The target was a head-to-tail stopper, a protein of the kind found where a phage head joins its tail, and the binder was a nanobody (VHH).

Target sequence: MDTLGGQRVAIVWDVPVLDGQGDPILDEYRKPQVTERVVWVDNCLFEVQSTAEDNQGITTTTTEQSWAFLPVIDGHIPAVDGSGVAAPVAVADIRSAHRIRHLGRDHSMVGDAVLEFDLDGREDHVFCICQRRVG

Starting nanobody: EVQLVESGGGVVQPGGSLRLSCAASGSISSILIMYWYRQAAGIERELIATIHSSGGIHYVDSVKGRFTISRDNSENTMYLQMNSLRAEDTGLYYCAALVHRSFSWHRYWGQGTLVTVSS

The predicted pose of the binder on its target:
């Protein structure tokens, strides 16, 4: 038996920079400026499931697929921001454009986050398939 | 506690088939994922297939199309149907199960069943 988990990950996504009226601030190309939103989640399991190494004779493209299991309470992932203030994330708001950060490395999501239930029909965890390309 | 017992290993010729079984007992209602791993001599243990309690199934590329994982929930038994076996499939095959309890995650292992593919 292996005891696993107790890991910390971040959920990371881009948000528009807003002015004092709540309007997006545009860059020189008339596109909204964005900044990174980062929230931290404790009591996670993040585990590499496979590493695919290809094209050994040209460019080495390594695809690392991992699974992330995040806690959930009433449809929200308990999380804190960089100041330690509670910043829960609704599971329904997580999209494939969000990233999972683990040990300083960002992993792209494959599809959307999935709310998983136990056999009694209660929320158990959020499941994310993640990948990172190295090469 | 979860106990896992593999069976169905044996000797088979290339191109042959075997069906492995993994019977789970104990606190099985908490099992989230069941796995098949294999280990050839002198090589790291390799994940080959998974089945999630929600029905999600994943295979590594080297077995995709040849191996089929399935689960019989009424008997708490997972199966691996291995077809078109090759010499490189030789190894010790392990069943594993991931359990989530409160704030901890536990992976339980079977003892393995030997598969030998030789002419």
């Amino acid at each position: 038996m292996d005891t696993l988990g107790g890991q910390r990950v971040a959920i990371v996504w881009d948000v528009p920079v807003l002015d004092g009226q709540g309007d997006p601030i545009l860059d020189e190309y008339r596109k909204p400026q964005v900044t990174e939103r980062v929230v931290w989640v404790d009591n996670c399991l993040f585990e590499v499931q496979s590493t695919a190494e290809d094209n050994q004779g040209i460019t080495t493209t390594t695809t690392e697929q991992s699974w992330a299991f995040l806690p959930v309470i009433d449809g929200h992932i308990p999380a804190v921001d960089g100041s330690g203030v509670a910043a829960p994330v609704a599971v329904a708001d997580i999209r494939s454009a969000h990233r999972i950060r683990h040990l300083g490395r960002d992993h792209s999501m494959v599809g959307d986050a999935v709310l998983e239930f136990d056999l009694d029909g209660r929320e158990d965890h959020v499941f994310c398939i993640c990948q990172r390309r190295v090469g | 506690e979860v106990q896992l017992v593999e069976s169905g290993g044996g000797v088979v010729q290339p191109g042959g088939s075997l069906r492995l079984s993994c019977a789970a007992s104990g606190s099985i209602s908490s099992i989230l994922i069941m796995y098949w791993y294999r280990q050839a001599a002198g090589i790291e243990r390799e994940l080959i297939a998974t089945i999630h309690s929600s029905g999600g199934i994943h295979y590594v590329d080297s077995v995709k199309g040849r191996f089929t994982i399935s689960r019989d929930n009424s008997e708490n038994t997972m199966y691996l149907q291995m077809n078109s076996l090759r010499a490189e499939d030789t190894g010790l095959y392990y069943c594993a199960a991931l359990v989530h309890r409160s704030f901890s995650w536990h992976r339980y292992w079977g003892q393995g069943t030997l598969v030998t593919v030789s002419s």

Numbering runs sequentially along each chain, not by an antibody scheme. The site on the target was mostly strand, comprising the N-terminal stretch from Met1 to Gly5, a hydrophobic face around Leu45, Trp67, Phe69 and Phe127, and an acidic flank from Glu116 through a loop to Asp124. All structures and binding changes described here were computed, not observed experimentally.

## Trial 1: Ile33→Leu

In simulations of the complex, the Ile33→Leu variant was predicted to bind about as favorably as the running best, here the starting design. In CDR1, Ile33 rested against target Phe69, and leucine reached target Trp67 as well. Either aliphatic shape seemed to suit this aromatic surface, and isoleucine stayed.

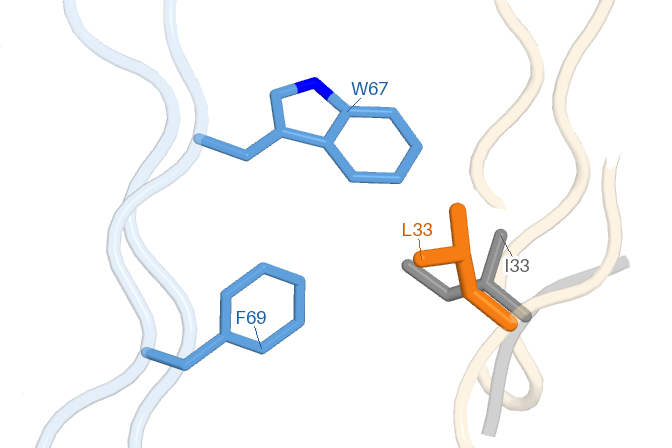
Ile33→Leu beside target Trp67 and Phe69, with the old side chain gray, the new one orange and target residues blue. Dashes in these pictures mark polar contacts in a single prediction; the text counts only contacts that most of the models share.

## Trial 2: His52→Tyr and Arg107→Trp

For His52→Tyr with Arg107→Trp, the predicted consequence was a loss in binding. His52 in CDR2 had lain against target Glu116, while Arg107 in CDR3 paired its backbone with target Asp2, touched Leu4 and formed a salt bridge with Glu47. The variant could not be placed reliably and was dropped. Tryptophan cannot make that salt bridge, but either replacement could have been responsible.

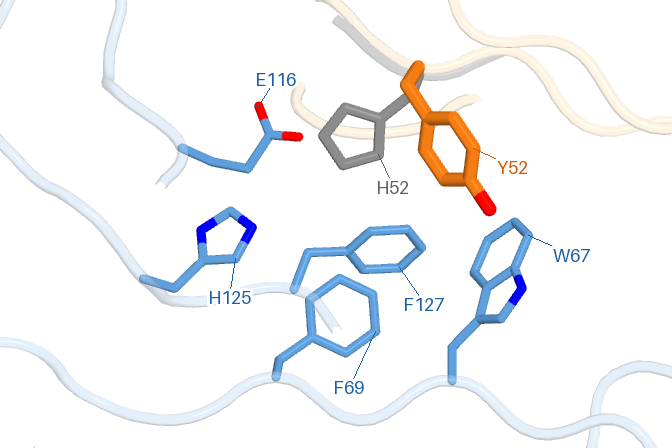
His52→Tyr, overlaid on the earlier design's pose, near target Trp67, Phe69, Glu116, His125 and Phe127.

## Trial 3: Ser54→Asn and Trp105→Gly

The variant carrying Ser54→Asn and Trp105→Gly was expected to bind less avidly than the running best. Ser54 in CDR2 had hydrogen-bonded to target Glu116. Trp105 in CDR3 had contacted target Leu4, Gly5, Leu45, Phe69 and His125, with a backbone hydrogen bond to Leu4. Removing the indole plausibly emptied a hydrophobic patch, although the paired replacements and an uncertain pose left that unproven. Neither was kept.

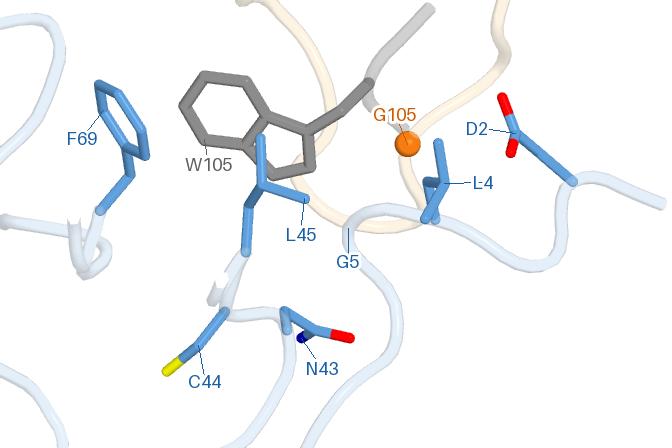
Trp105→Gly amid target residues including Leu4, Gly5, Leu45 and Phe69.

## Trial 4: His106→Tyr

The His106→Tyr variant was predicted to bind more favorably than the running best, and took its place. In CDR3, His106 had lain against target Met1 and Thr3 and hydrogen-bonded to Thr3. Tyrosine kept the packing but gave up the hydrogen bond. Its larger ring may have covered the target's N-terminus better, though the contacts alone did not explain the gain.

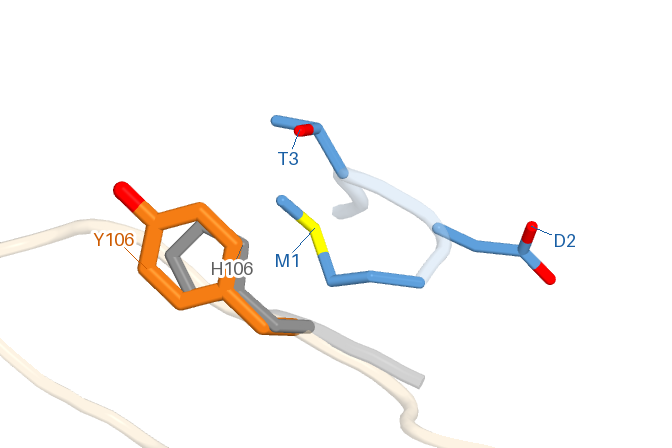
His106→Tyr beside target Met1, Asp2 and Thr3.

## Trial 5: Tyr106→Ala

Tyr106→Ala brought a large predicted loss in complex formation. No dependable pose emerged, but a methyl group could hardly cover target Met1 and Thr3 as the ring had, and it offered no polar group in exchange. Tyrosine stayed.

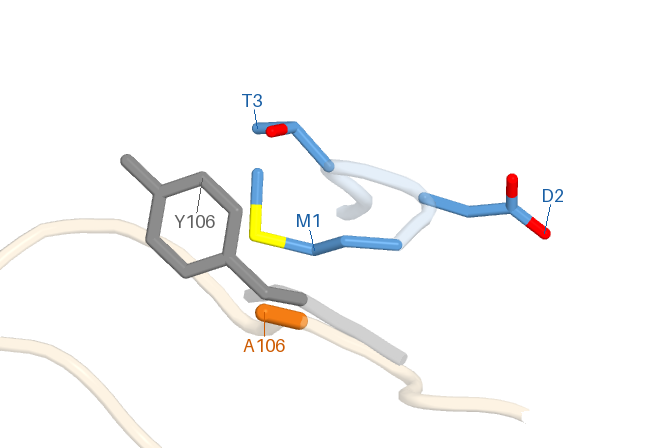
Tyr106→Ala near target Met1, Asp2 and Thr3.

## Trial 6: His52→Arg and Tyr106→Asp

With His52→Arg and Tyr106→Asp, the nanobody was expected to bind about as well as the running best. In that design, His52 hydrogen-bonded to target Glu116 and lay against both it and Phe127; arginine kept the packing and made a salt bridge to Glu116. Asp106 still touched target Met1 and hydrogen-bonded to Thr3.

Elsewhere, binder Ser54 gained a hydrogen bond to target Glu116 and binder Trp105 one to the target Asn43 backbone, while framework Leu47 lost contact with target Trp67. The replacements may each have been neutral or may have cancelled out. Neither was carried forward.

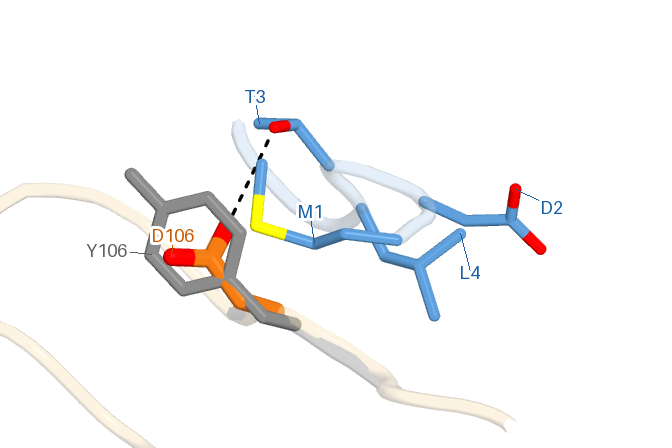
Tyr106→Asp alongside target Met1 through Leu4.

## Trial 7: His100→Arg and Trp105→Phe

In simulations, the variant with His100→Arg and Trp105→Phe was predicted to bind far less favorably than the running best. His100 in CDR3 had sat against target Asp124 and hydrogen-bonded to it. Arginine might have been too long there, or phenylalanine too small to span target Leu4, Leu45, Phe69 and His125. The variant had no convincing pose and was set aside.

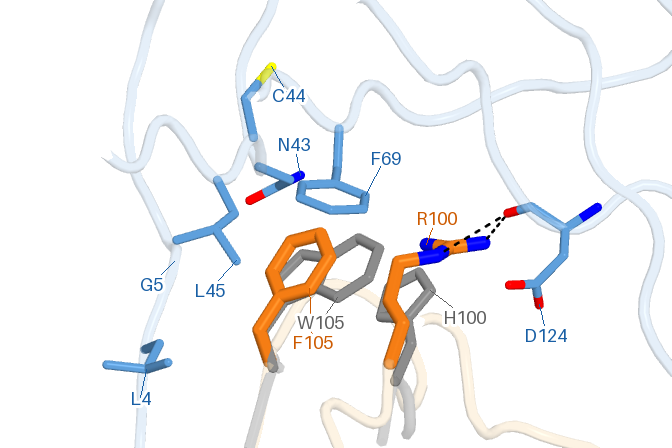
Trp105→Phe and His100→Arg with target residues including Leu4, Leu45, Phe69 and Asp124.

## Trial 8: Ile31→Met and Tyr35→Asn

The computed effect of Ile31→Met with Tyr35→Asn was a gain in binding, and both entered the running best. These CDR1 positions made little contact before or after: residue 31 only grazed target Leu119, and residue 35 target Trp67. The contacts thus offered no explanation, and neither replacement could be credited alone.

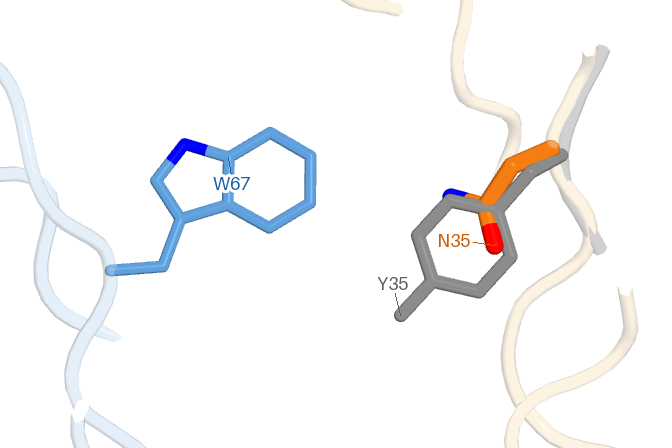
Tyr35→Asn near target Trp67.

## Trial 9: His52→Gln and Trp105→Val

The variant combining His52→Gln and Trp105→Val was predicted to bind far less avidly than the running best, and was discarded. Its placement was uncertain. Glutamine could in principle hydrogen-bond to target Glu116 but had no ring to set against Phe127, and valine offered the hydrophobic face much less surface than an indole. Trp105 again looked important, though it had not been replaced alone.

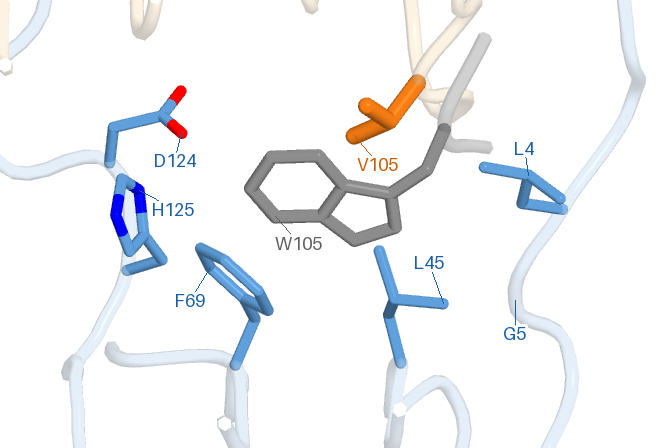
Trp105→Val, overlaid on the earlier design's pose, among target Leu4, Gly5, Leu45, Phe69, Asp124 and His125.

## Trial 10: Met31→Leu and His52→Tyr

Modelled with the target, the Met31→Leu and His52→Tyr variant was expected to bind far less favorably than the running best. It gave no trustworthy pose and was not kept. Met31 had only brushed target Leu119, whereas His52 engaged target Glu116 and Phe127. Since tyrosine at 52 also featured in the loss in trial 2, a poor fit of its ring was the likelier, though unisolated, cause.

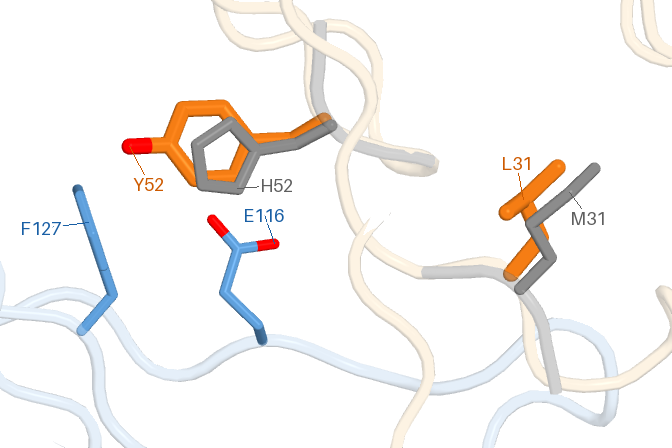
His52→Tyr and Met31→Leu with target Glu116 and Phe127.

## Trial 11: Arg107→Gly

The predicted consequence of Arg107→Gly was a large loss in binding, so arginine stayed. The bound geometry was unresolved, but glycine had no side chain to pair with target Glu47 or lean on Leu4. Its flexibility may also have loosened the backbone pairing with target Asp2.

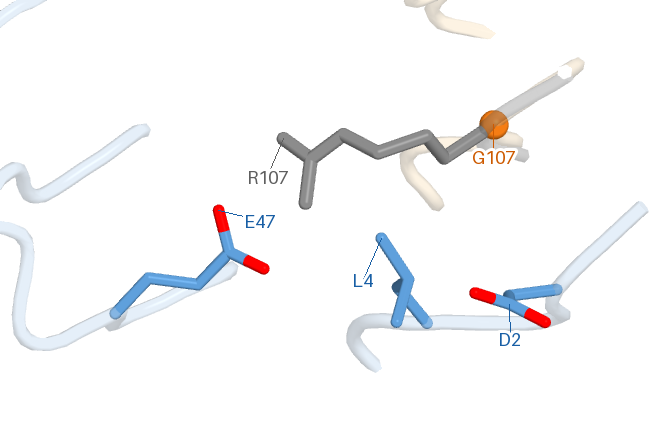
Arg107→Gly, overlaid on the earlier design's pose, beside target Asp2, Leu4 and Glu47.

## Trial 12: Leu98→Trp

The Leu98→Trp variant was expected to bind far less avidly than the running best. Leu98 in CDR3 had nestled against target Leu45 and Phe69, both also contacted by binder Trp105. The variant could not be positioned with confidence, but a second indole probably overfilled that space. Leucine was retained.

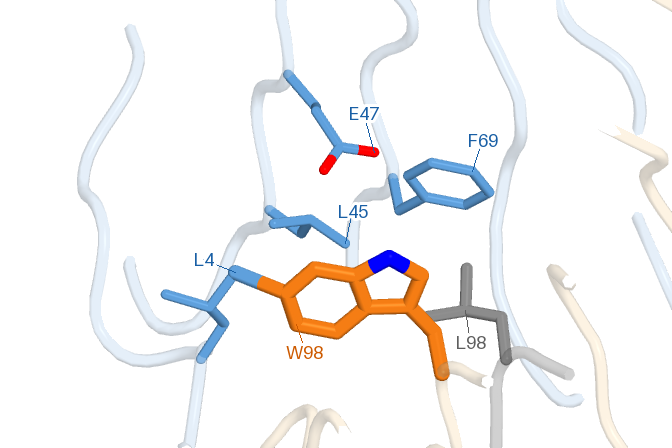
Leu98→Trp near target Leu4, Leu45, Glu47 and Phe69.

## Trial 13: Ser54→Asp and His100→Ala

In simulations, the variant with Ser54→Asp and His100→Ala was predicted to bind far less favorably than the running best, and was dropped. Ser54 had only skimmed target Glu116 in that design, but aspartate would bring a like charge close to it. Alanine, meanwhile, could not keep the His100 hydrogen bond to target Asp124. Either could have hurt along this acidic flank, and no reliable pose was available to check.

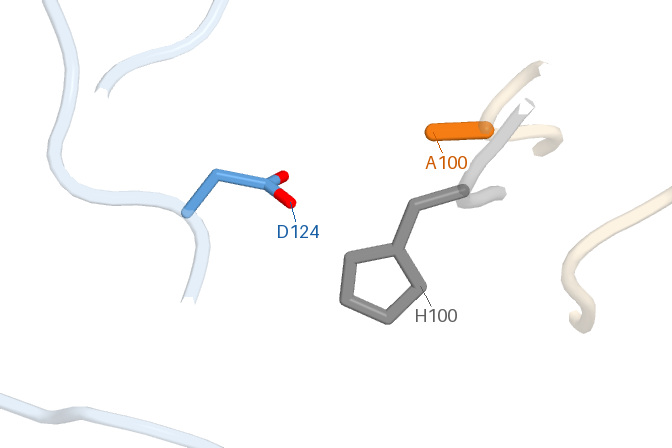
His100→Ala, overlaid on the earlier design's pose, opposite target Asp124.

## Trial 14: Leu32→Val and Phe103→Gly

Leu32→Val with Phe103→Gly produced a predicted gain in binding, and both joined the running best. In CDR1, valine kept leucine's contacts with target Asp118, Asp124 and His125. In CDR3, Phe103 had made no persistent contact, and glycine just grazed target Asn43.

The new interactions lay next door: binder Ser104 settled against target Gly5 and hydrogen-bonded to its backbone, and binder Trp105 added a main-chain hydrogen bond to the same residue. Glycine may have let the loop follow the target strand more closely, though valine could also have contributed.

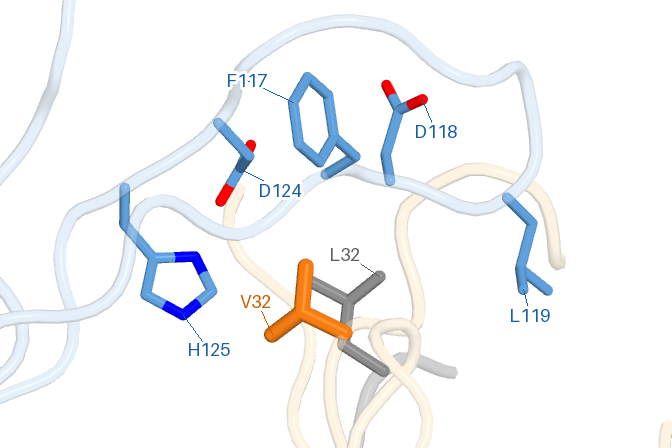
Leu32→Val among target Phe117, Asp118, Leu119, Asp124 and His125.

## Trial 15: Ser29→Lys and Tyr108→Phe

The variant bearing Ser29→Lys and Tyr108→Phe was expected to bind less avidly than the running best, and was not kept. Ser29 in CDR1 had shared a main-chain hydrogen bond with target Leu119, whereas lysine made only glancing contact with target Asp118, Leu119 and Asp120. In CDR3, Phe108 lay against target Met1 as tyrosine had. The lost bond was the more evident suspect, although the missing tyrosine hydroxyl could not be excluded.

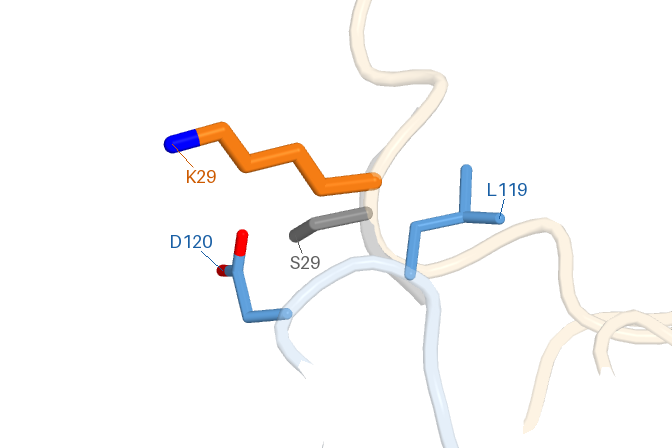
Ser29→Lys near target Leu119 and Asp120.

## The overall best design

The best design came from trial 14 and carried Ile31→Met, Leu32→Val, Tyr35→Asn, Phe103→Gly and His106→Tyr. It was predicted to bind far better than the start, with a confidently modelled interface.

Final sequence: EVQLVESGGGVVQPGGSLRLSCAASGSISSMVIMNWYRQAAGIERELIATIHSSGGIHYVDSVKGRFTISRDNSENTMYLQMNSLRAEDTGLYYCAALVHRSGSWYRYWGQGTLVTVSS

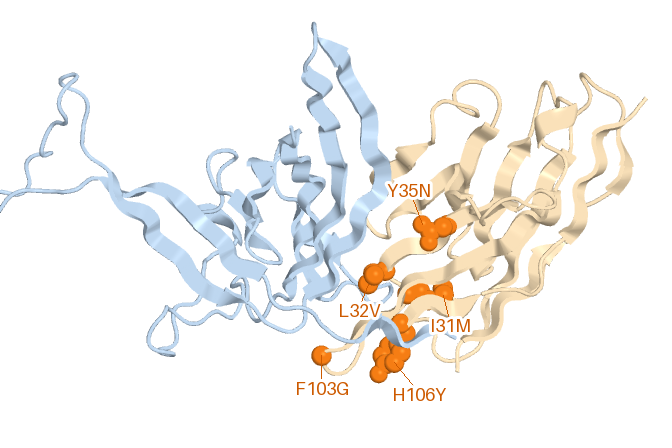
The final complex, with the target pale blue, the binder pale orange and side chains that differ from the start as orange spheres.

## What this target wants from a binder

The predictions favored a CDR3 running along the target's N-terminal strand, with the backbones of binder Trp105 and Arg107 paired to target Asp2, Leu4 and Gly5. Single replacements gave the firmest evidence: arginine at 107 opposite target Glu47, tyrosine at 106 over Met1 and Thr3, and a moderately sized leucine at 98 against Leu45 and Phe69. Position 33 accepted either isoleucine or leucine. Binder Leu47, Thr50 and His58 covered target Trp67 but went untested.

Paired replacements suggested keeping tryptophan at 105 on the hydrophobic face, histidine at 100 for target Asp124, and histidine or perhaps arginine at 52 for target Glu116. They also pointed to a flexible residue at 103 and an intact backbone bond from 29 to target Leu119. The predictions argued against stripping the side chain from 106 or 107 and against tryptophan at 98, and less certainly against shrinking 105, tyrosine at 52 or an acid at 54.